# Tuning a nanobody against a Rhizobium DUF1488 protein

The target is a DUF1488 domain-containing protein from Rhizobium.

Target sequence: MPLSFPNHMRSFDQTGNRVRFAGYDGVFEVQFYIEADVLRKLSTRSAFAESDLLITFDDCRDEILSVARKAYNRGHSHTICTLTVADFH

Starting nanobody, numbered sequentially rather than by an antibody scheme: QVQLVESGGGLVQAGGSLRLSCAASGSTSSIFLMGWYRQAPGKERELVAAIPLRSGSTYYADSVKGRFTISRDNAKNTVYLQMNSLKPEDTAVYYCAARSYLNFKEYWGQGTQVTVSS

In silico complex, binder last:
């Protein structure tokens, strides 16, 4: 089954300074993270507060999910995938 | 691979209005954000207004809030800046900008002069 994102849930992971979201490969959950540095590059304003990063994620959700699918298909892990600046090529 | 063409600049008296247009062409599918910057002589370029193309959640610099409105048409490849209640301090070259999520590349137009006389 193709990777799916059936809900819009996302949250801030303060310890890792990143936003957490989930996708599903069939019935198996795939944990995704996107680094705050990526979200800052996607934002038009200072995105240092947690709420600003979540707003940026929501504004760019479709683009982020497109990159997430590509990163997942290239990666060796099927449980955790972290999106960094390098994945936006 | 993305070309931006601005239009609508000119000379206007204080209190007047202008509408700037920016048409994007080329490989536009990865563009997620479009906006307007301005640069007055001897000053740094500053962001004036921006619009994310999917959400439409607009951003404005404090100096233009309530006077300027950014919008885009249904075709999604053109953005507008409606500038009302213009002041001499709005005098600048106005640049259209677009940002791609691929390599975070930025594209710039050539700029259009806006001159507000008192």
């Amino acid at each position: 089954m193709p990777l799916s994102f059936p809900n819009h849930m996302r949250s801030f992971d303060q310890t890792g300074n990143r936003v957490r979201f989930a996708g599903y490969d069939g019935v198996f959950e795939v944990q995704f993270y996107i680094e705050a540095d990526v979200l800052r590059k996607l934002s038009t304003r200072s995105a240092f507060a947690e709420s600003d990063l979540l707003i940026t994620f929501d504004d760019c959700r479709d683009e982020i999910l497109s990159v997430a699918r590509k990163a997942y298909n290239r990666g060796h892990s099927h449980t955790i995938c972290t999106l960094t600046v390098a994945d936006f090529h | 691979q993305v070309q931006l063409v601005e239009s609508g600049g000119g000379l206007v008296q204080a209190g007047g209005s202008l509408r700037l247009s920016c048409a994007a062409s080329g490989s536009t599918s990865s563009i997620f954000l479009m906006g307007w910057y301005r640069q007055a002589p001897g000053k740094e370029r500053e962001l004036v207004a921006a619009i994310p193309l999917r959400s439409g959640s607009t951003y404005y610099a404090d100096s233009v809030k309530g006077r300027f409105t950014i919008s885009r048409d249904n075709a999604k490849n053109t953005v507008y800046l409606q500038m009302n209640s213009l002041k001499p301090e709005d005098t600048a070259v106005y640049y259209c900008a677009a940002r791609s999520y691929l390599n975070f590349k930025e594209y710039w137009g050539q700029g259009t002069q806006v001159t507000v006389s008192s």

Every structure and binding outcome here is a prediction from a computed model, not a measurement.

## 1. N103D

The binder's N103, in CDR3, makes a backbone-to-backbone hydrogen bond with target F88, and both hydrogen-bonds to and rests against target H89. Bearing the N103D replacement, the binder is predicted to bind less strongly than the starting design, which remains the current lead.

The mutant has no reliably modeled position on the target, so its contacts are unknown. Aspartate is nearly the same shape as asparagine, which makes the added negative charge a plausible cause.

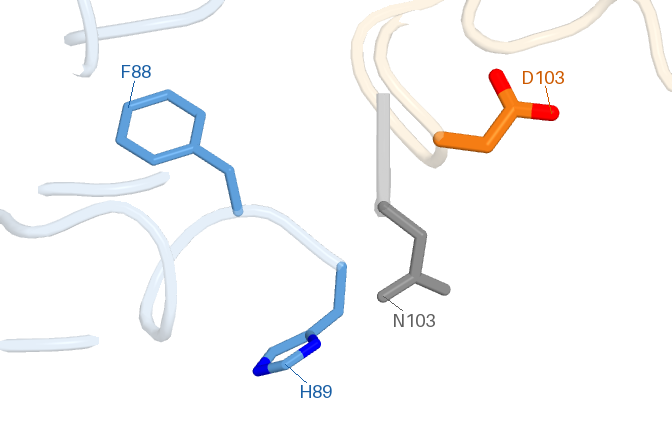
N103D near target F88 and H89, with the old side chain in gray, the new one in orange and target residues in blue. Each close-up shows one of several predicted models, with close polar atoms joined by dashes; the text counts only contacts that most of the models share.

## 2. L33Q

In CDR1, the binder's L33 lies against T44, a target loop residue. If the binder is given L33Q, it is expected to bind far better, and this mutant becomes the current lead.

Q33 hydrogen-bonds to T44, and the binder's S57 gains hydrogen bonds to target D59. Threonine carries a hydroxyl that leucine cannot pair with, so an amide probably suits it better and may also help CDR2 settle.

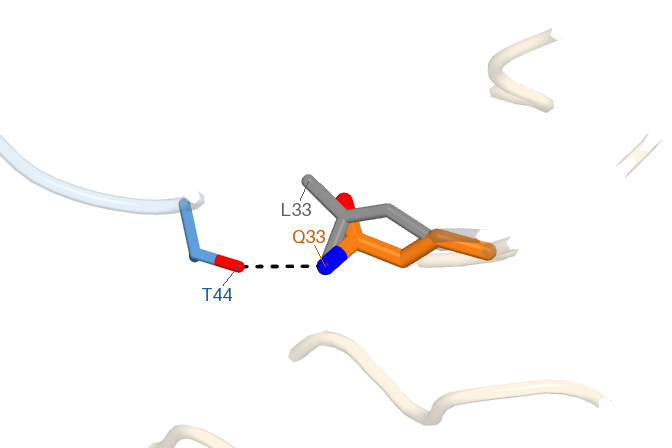
L33Q beside target T44.

## 3. Q33T

Q33T shortens the binder's new glutamine, which hydrogen-bonds to target T44. The prediction is that this leaves the binder holding on far less tightly, so Q33 stays.

T33 only grazes T44. The binder also loses a hydrogen bond from S57 to target D59 and the contact of its Y59 with T44. Polarity alone seems insufficient: threonine probably lacks the reach.

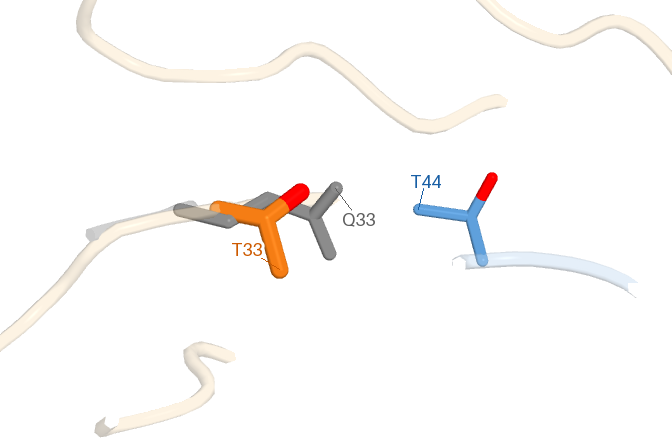
Q33T beside target T44.

## 4. R99L

The binder's R99, in CDR3, hydrogen-bonds to the backbone of target K41 and S43. With R99L on the binder, predicted binding is sharply down against the current lead.

No trustworthy arrangement of the complex emerges. A leucine side chain cannot donate hydrogen bonds, so a lost grip on the target backbone is a reasonable guess.

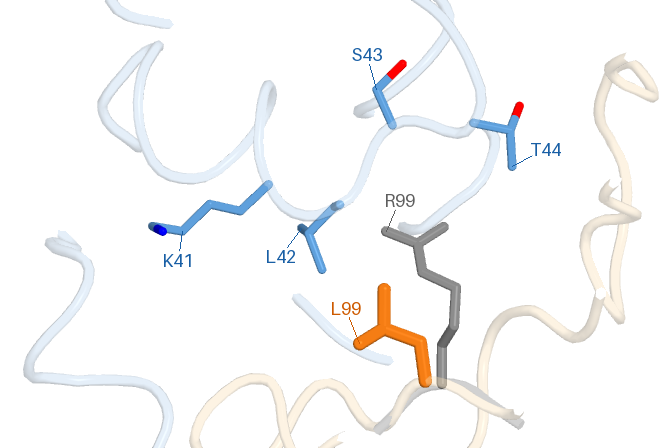
R99L with target K41, L42, S43 and T44.

## 5. R99G

R99G removes altogether the binder side chain that reaches the backbone of target K41 and S43. The binder bearing R99G is predicted to stick far worse than the current lead, and R99 is kept.

Again the mutant cannot be placed with confidence. Glycine offers no substitute for arginine's hydrogen bonds, and it may also loosen CDR3.

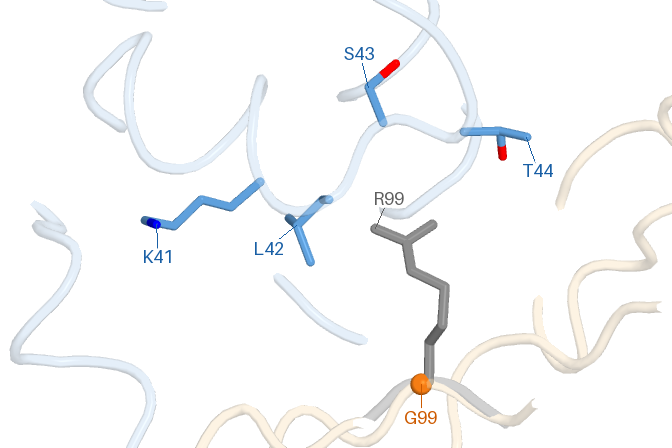
R99G laid onto the earlier design's pose, with target K41, L42, S43 and T44.

## 6. Y101F

The binder's Y101, in CDR3, nestles against target E63, V67 and F88. Bearing Y101F, the binder is computed to bind less strongly than the current lead, so tyrosine stays.

F101 still meets E63 but no longer V67 or F88. Only a hydroxyl has been removed, which suggests that it helps the side chain span the space between the target's helix and the loop carrying F88.

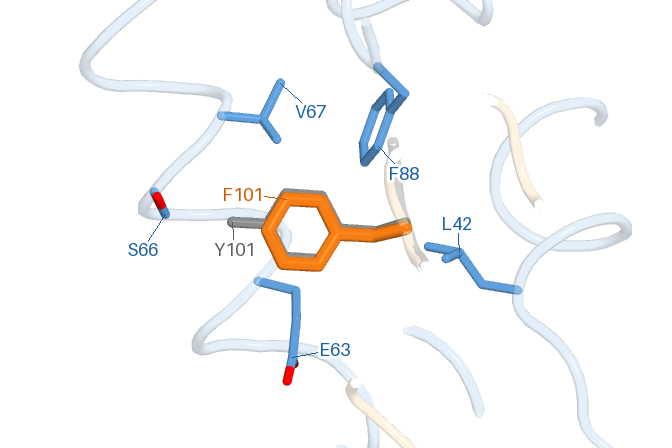
Y101F among target L42, E63, S66, V67 and F88.

## 7. N103G

In the current lead, N103 pairs its backbone with that of target F88 and leans on target H89. If the binder is given N103G, it is expected to bind about the same, and the replacement is not carried forward.

G103 gives up the H89 contact but keeps the backbone hydrogen bond, which needs no side chain. That bond is probably what matters here, and the earlier aspartate result looks more like an unwelcome charge than a missing amide.

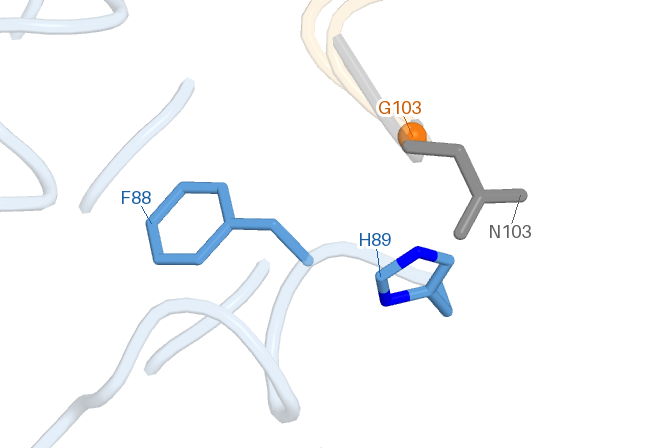
N103G near target F88 and H89.

## 8. F32S

The binder's F32, in CDR1, sits against target L42, C60 and E63. In the model, F32S leaves the binder attached less tightly than the current lead.

S32 touches only E63, and the surrounding interface shifts. The binder's Q33 trades its hydrogen bond to target T44 for simple packing, its Y59 leaves T44, and its S57 loses a hydrogen bond to target D59. New contacts from binder P52 to D59 and binder S55 to the backbone of target D58 apparently cannot make up for leaving hydrophobic L42 and C60 without the ring.

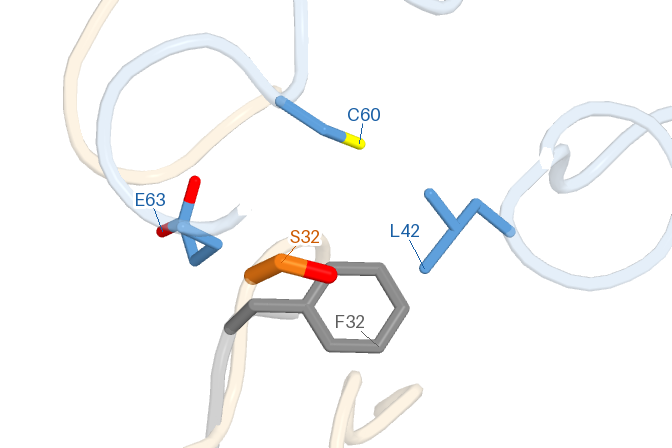
F32S with target L42, C60 and E63.

## 9. F32N

F32N puts a polar amide where the binder's ring covers target L42, C60 and E63. With this replacement, predicted binding falls far below that of the current lead, which keeps F32.

N32 also reaches only E63, and the same interactions of binder Q33, S57 and Y59 disappear, although binder L102 now meets target F88. Small polar residues seem ill suited to this patch. The contacts do not explain why asparagine fares worse than serine.

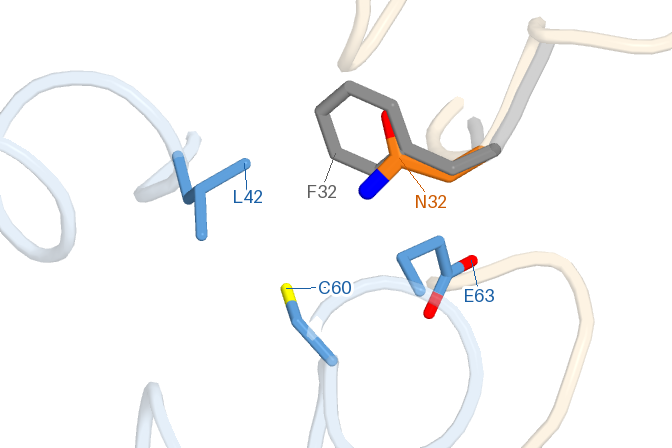
F32N with target L42, C60 and E63.

## 10. P52Y

The binder's P52, in CDR2, has no lasting contact with the target. The binder bearing P52Y is predicted to stick better than the current lead and takes its place, now carrying L33Q/P52Y.

Y52 hydrogen-bonds to the backbone of target L42 and T44 and presses against target T44, D59 and C60. The binder's S55 gains a hydrogen bond and packing with D59, while its S57 loses a backbone hydrogen bond to that residue. Tyrosine probably fills unused space, its ring meeting the helix while its hydroxyl reaches the backbone beyond.

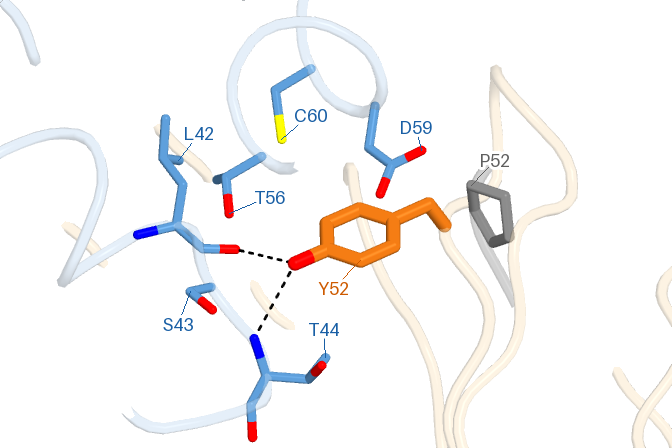
P52Y among target L42, S43, T44, T56, D59 and C60.

## 11. Y52I

Y52I replaces the binder tyrosine that links target L42 and T44 with D59 and C60. Bearing this replacement, the binder is predicted to bind far less strongly, so Y52 stays.

I52 contacts only D59. Nearby, the hydrogen bond from binder S55 moves to the D59 backbone, and binder S57 comes to rest on D59. Hydrophobic bulk alone appears inadequate, since isoleucine has neither tyrosine's length nor its hydroxyl.

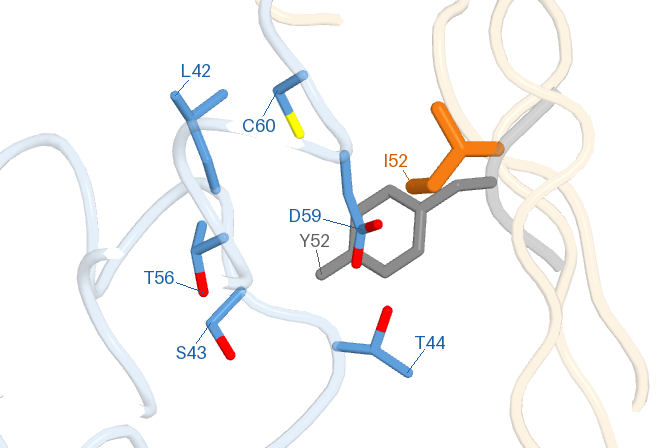
Y52I among target L42, S43, T44, T56, D59 and C60.

## 12. R54K

In the current lead, R54 of CDR2 lies alongside target D62. If the binder is given R54K, it is expected to bind much as before, and arginine is retained.

K54 forms a salt bridge with D62, as R54 does in the starting design. Either positive side chain seems an adequate partner for this aspartate.

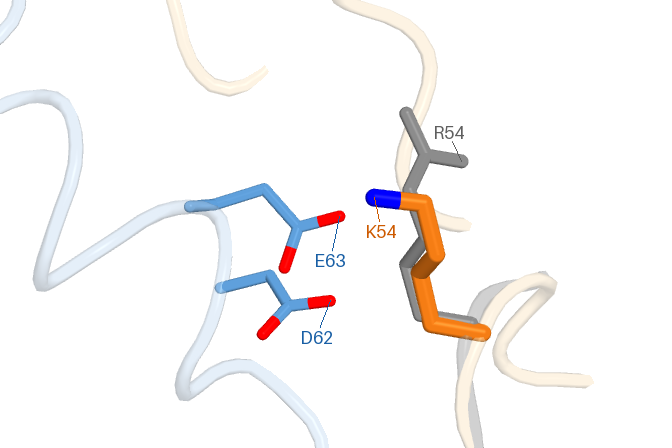
R54K near target D62 and E63.

## 13. F32L

F32L puts a smaller hydrophobic residue in place of the binder ring that meets target L42, C60 and E63. By prediction, F32L leaves the binder gripping far less tightly than the current lead.

L32 touches the same target residues, so the contacts alone do not explain the drop. Together with the serine and asparagine results, it suggests that this spot favors the size and flat face of phenylalanine as well as its hydrophobicity.

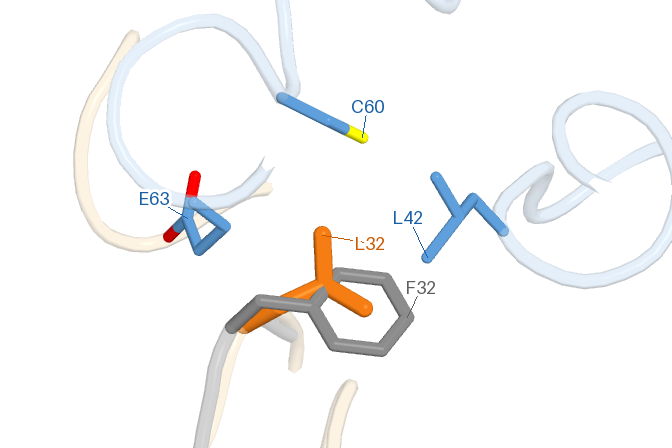
F32L with target L42, C60 and E63.

## 14. R99G with Y52 present

R99G returns, now in the L33Q/P52Y binder, where R99 still hydrogen-bonds to the backbone of target K41 and S43. With R99G on this binder, computed binding is steeply down against the current lead.

This time the complex can be read, and G99 makes no persistent contact with the target. Binder Y52 holds the same stretch of target backbone, but apparently cannot stand in for arginine.

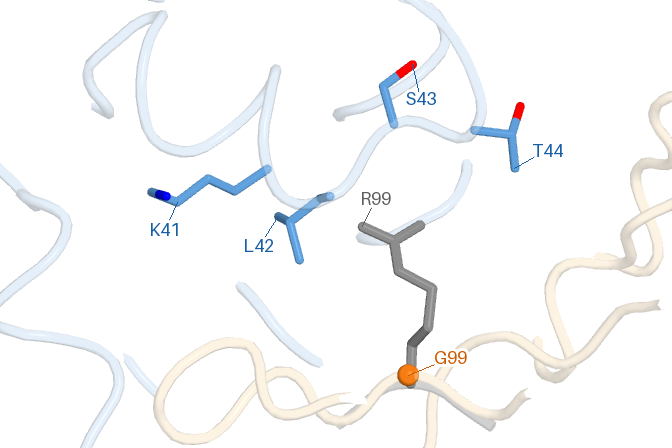
R99G with target K41, L42, S43 and T44.

## 15. R99Y

R99Y swaps the binder's arginine, bonded to the backbone of target K41 and S43, for a large aromatic residue. The binder bearing R99Y is predicted to stick worse than the current lead, so R99 remains.

Y99 finds no stable partner on the target. The loss is milder than with leucine or glycine, for reasons the contacts do not reveal. Arginine's flexible reach and hydrogen-bond donors probably suit these backbone carbonyls better than any of the alternatives tried.

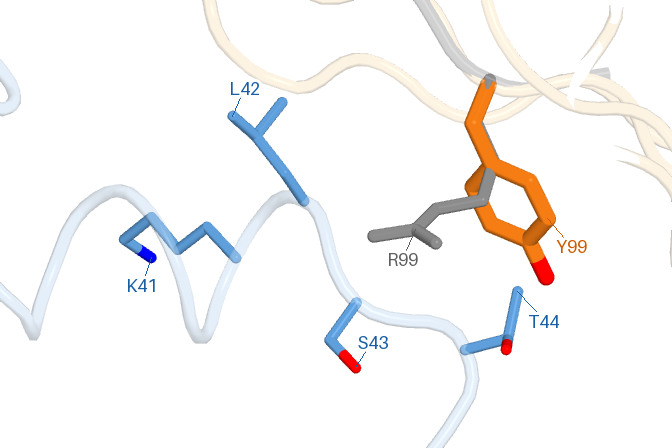
R99Y with target K41, L42, S43 and T44.

## 16. L102M

The binder's L102, in CDR3, only brushes target F88 and H89. Bearing L102M, the binder is predicted to bind with roughly unchanged strength, and the current lead stands.

M102 settles against H89 without a clear benefit. As with N103G, side-chain contact with this histidine seems to count for little.

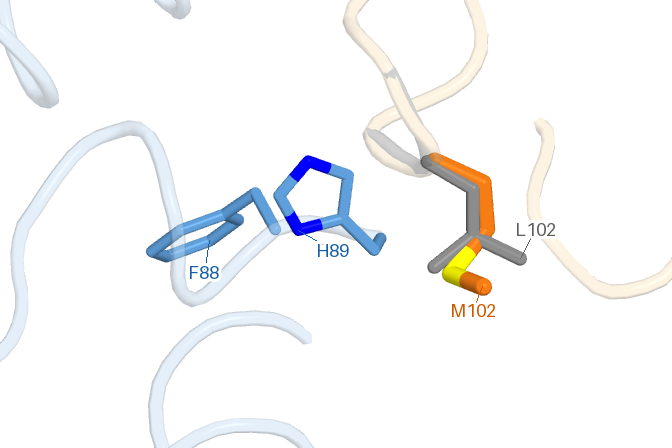
L102M near target F88 and H89.

## What this target wants

The best design overall is L33Q/P52Y, with a confidently modeled interface and far better predicted binding than the starting nanobody.

Final sequence: QVQLVESGGGLVQAGGSLRLSCAASGSTSSIFQMGWYRQAPGKERELVAAIYLRSGSTYYADSVKGRFTISRDNAKNTVYLQMNSLKPEDTAVYYCAARSYLNFKEYWGQGTQVTVSS

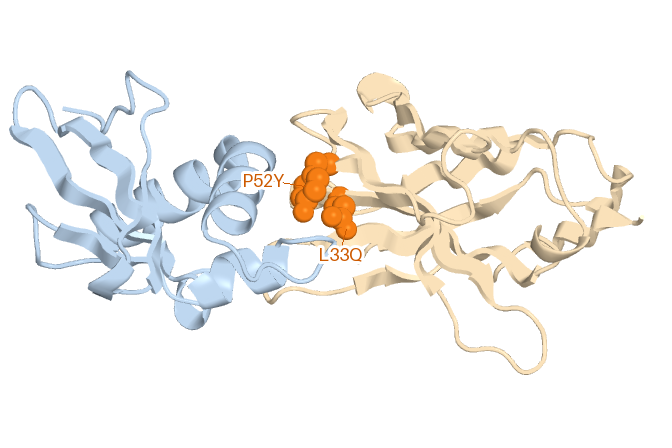
The whole final complex, with the target in pale blue, the binder in pale orange and the side chains changed by L33Q/P52Y as orange spheres.

The predictions favor a binder that reaches the target's K41 to T44 stretch with long side chains capable of hydrogen bonding. Binder R99 and Y52 both bond to the backbone there. Glutamine is the best residue tried at binder position 33, although in the final model it rests against target T44 without its earlier hydrogen bond.

They also favor aromatic rings over the target's hydrophobic surface: binder F32 on L42 and C60, and binder Y101, hydroxyl included, on V67 and F88. Binder F104 covers target K41, L42, V85 and F88, and binder S55 and S57 hydrogen-bond to target D59, but no mutant tests these positions.

There is more freedom elsewhere in the binder, where the models accept lysine at 54, methionine at 102 and glycine at 103. They disfavor smaller or polar residues at 32, threonine at 33, isoleucine at 52, phenylalanine at 101, aspartate at 103 and every replacement tried for R99.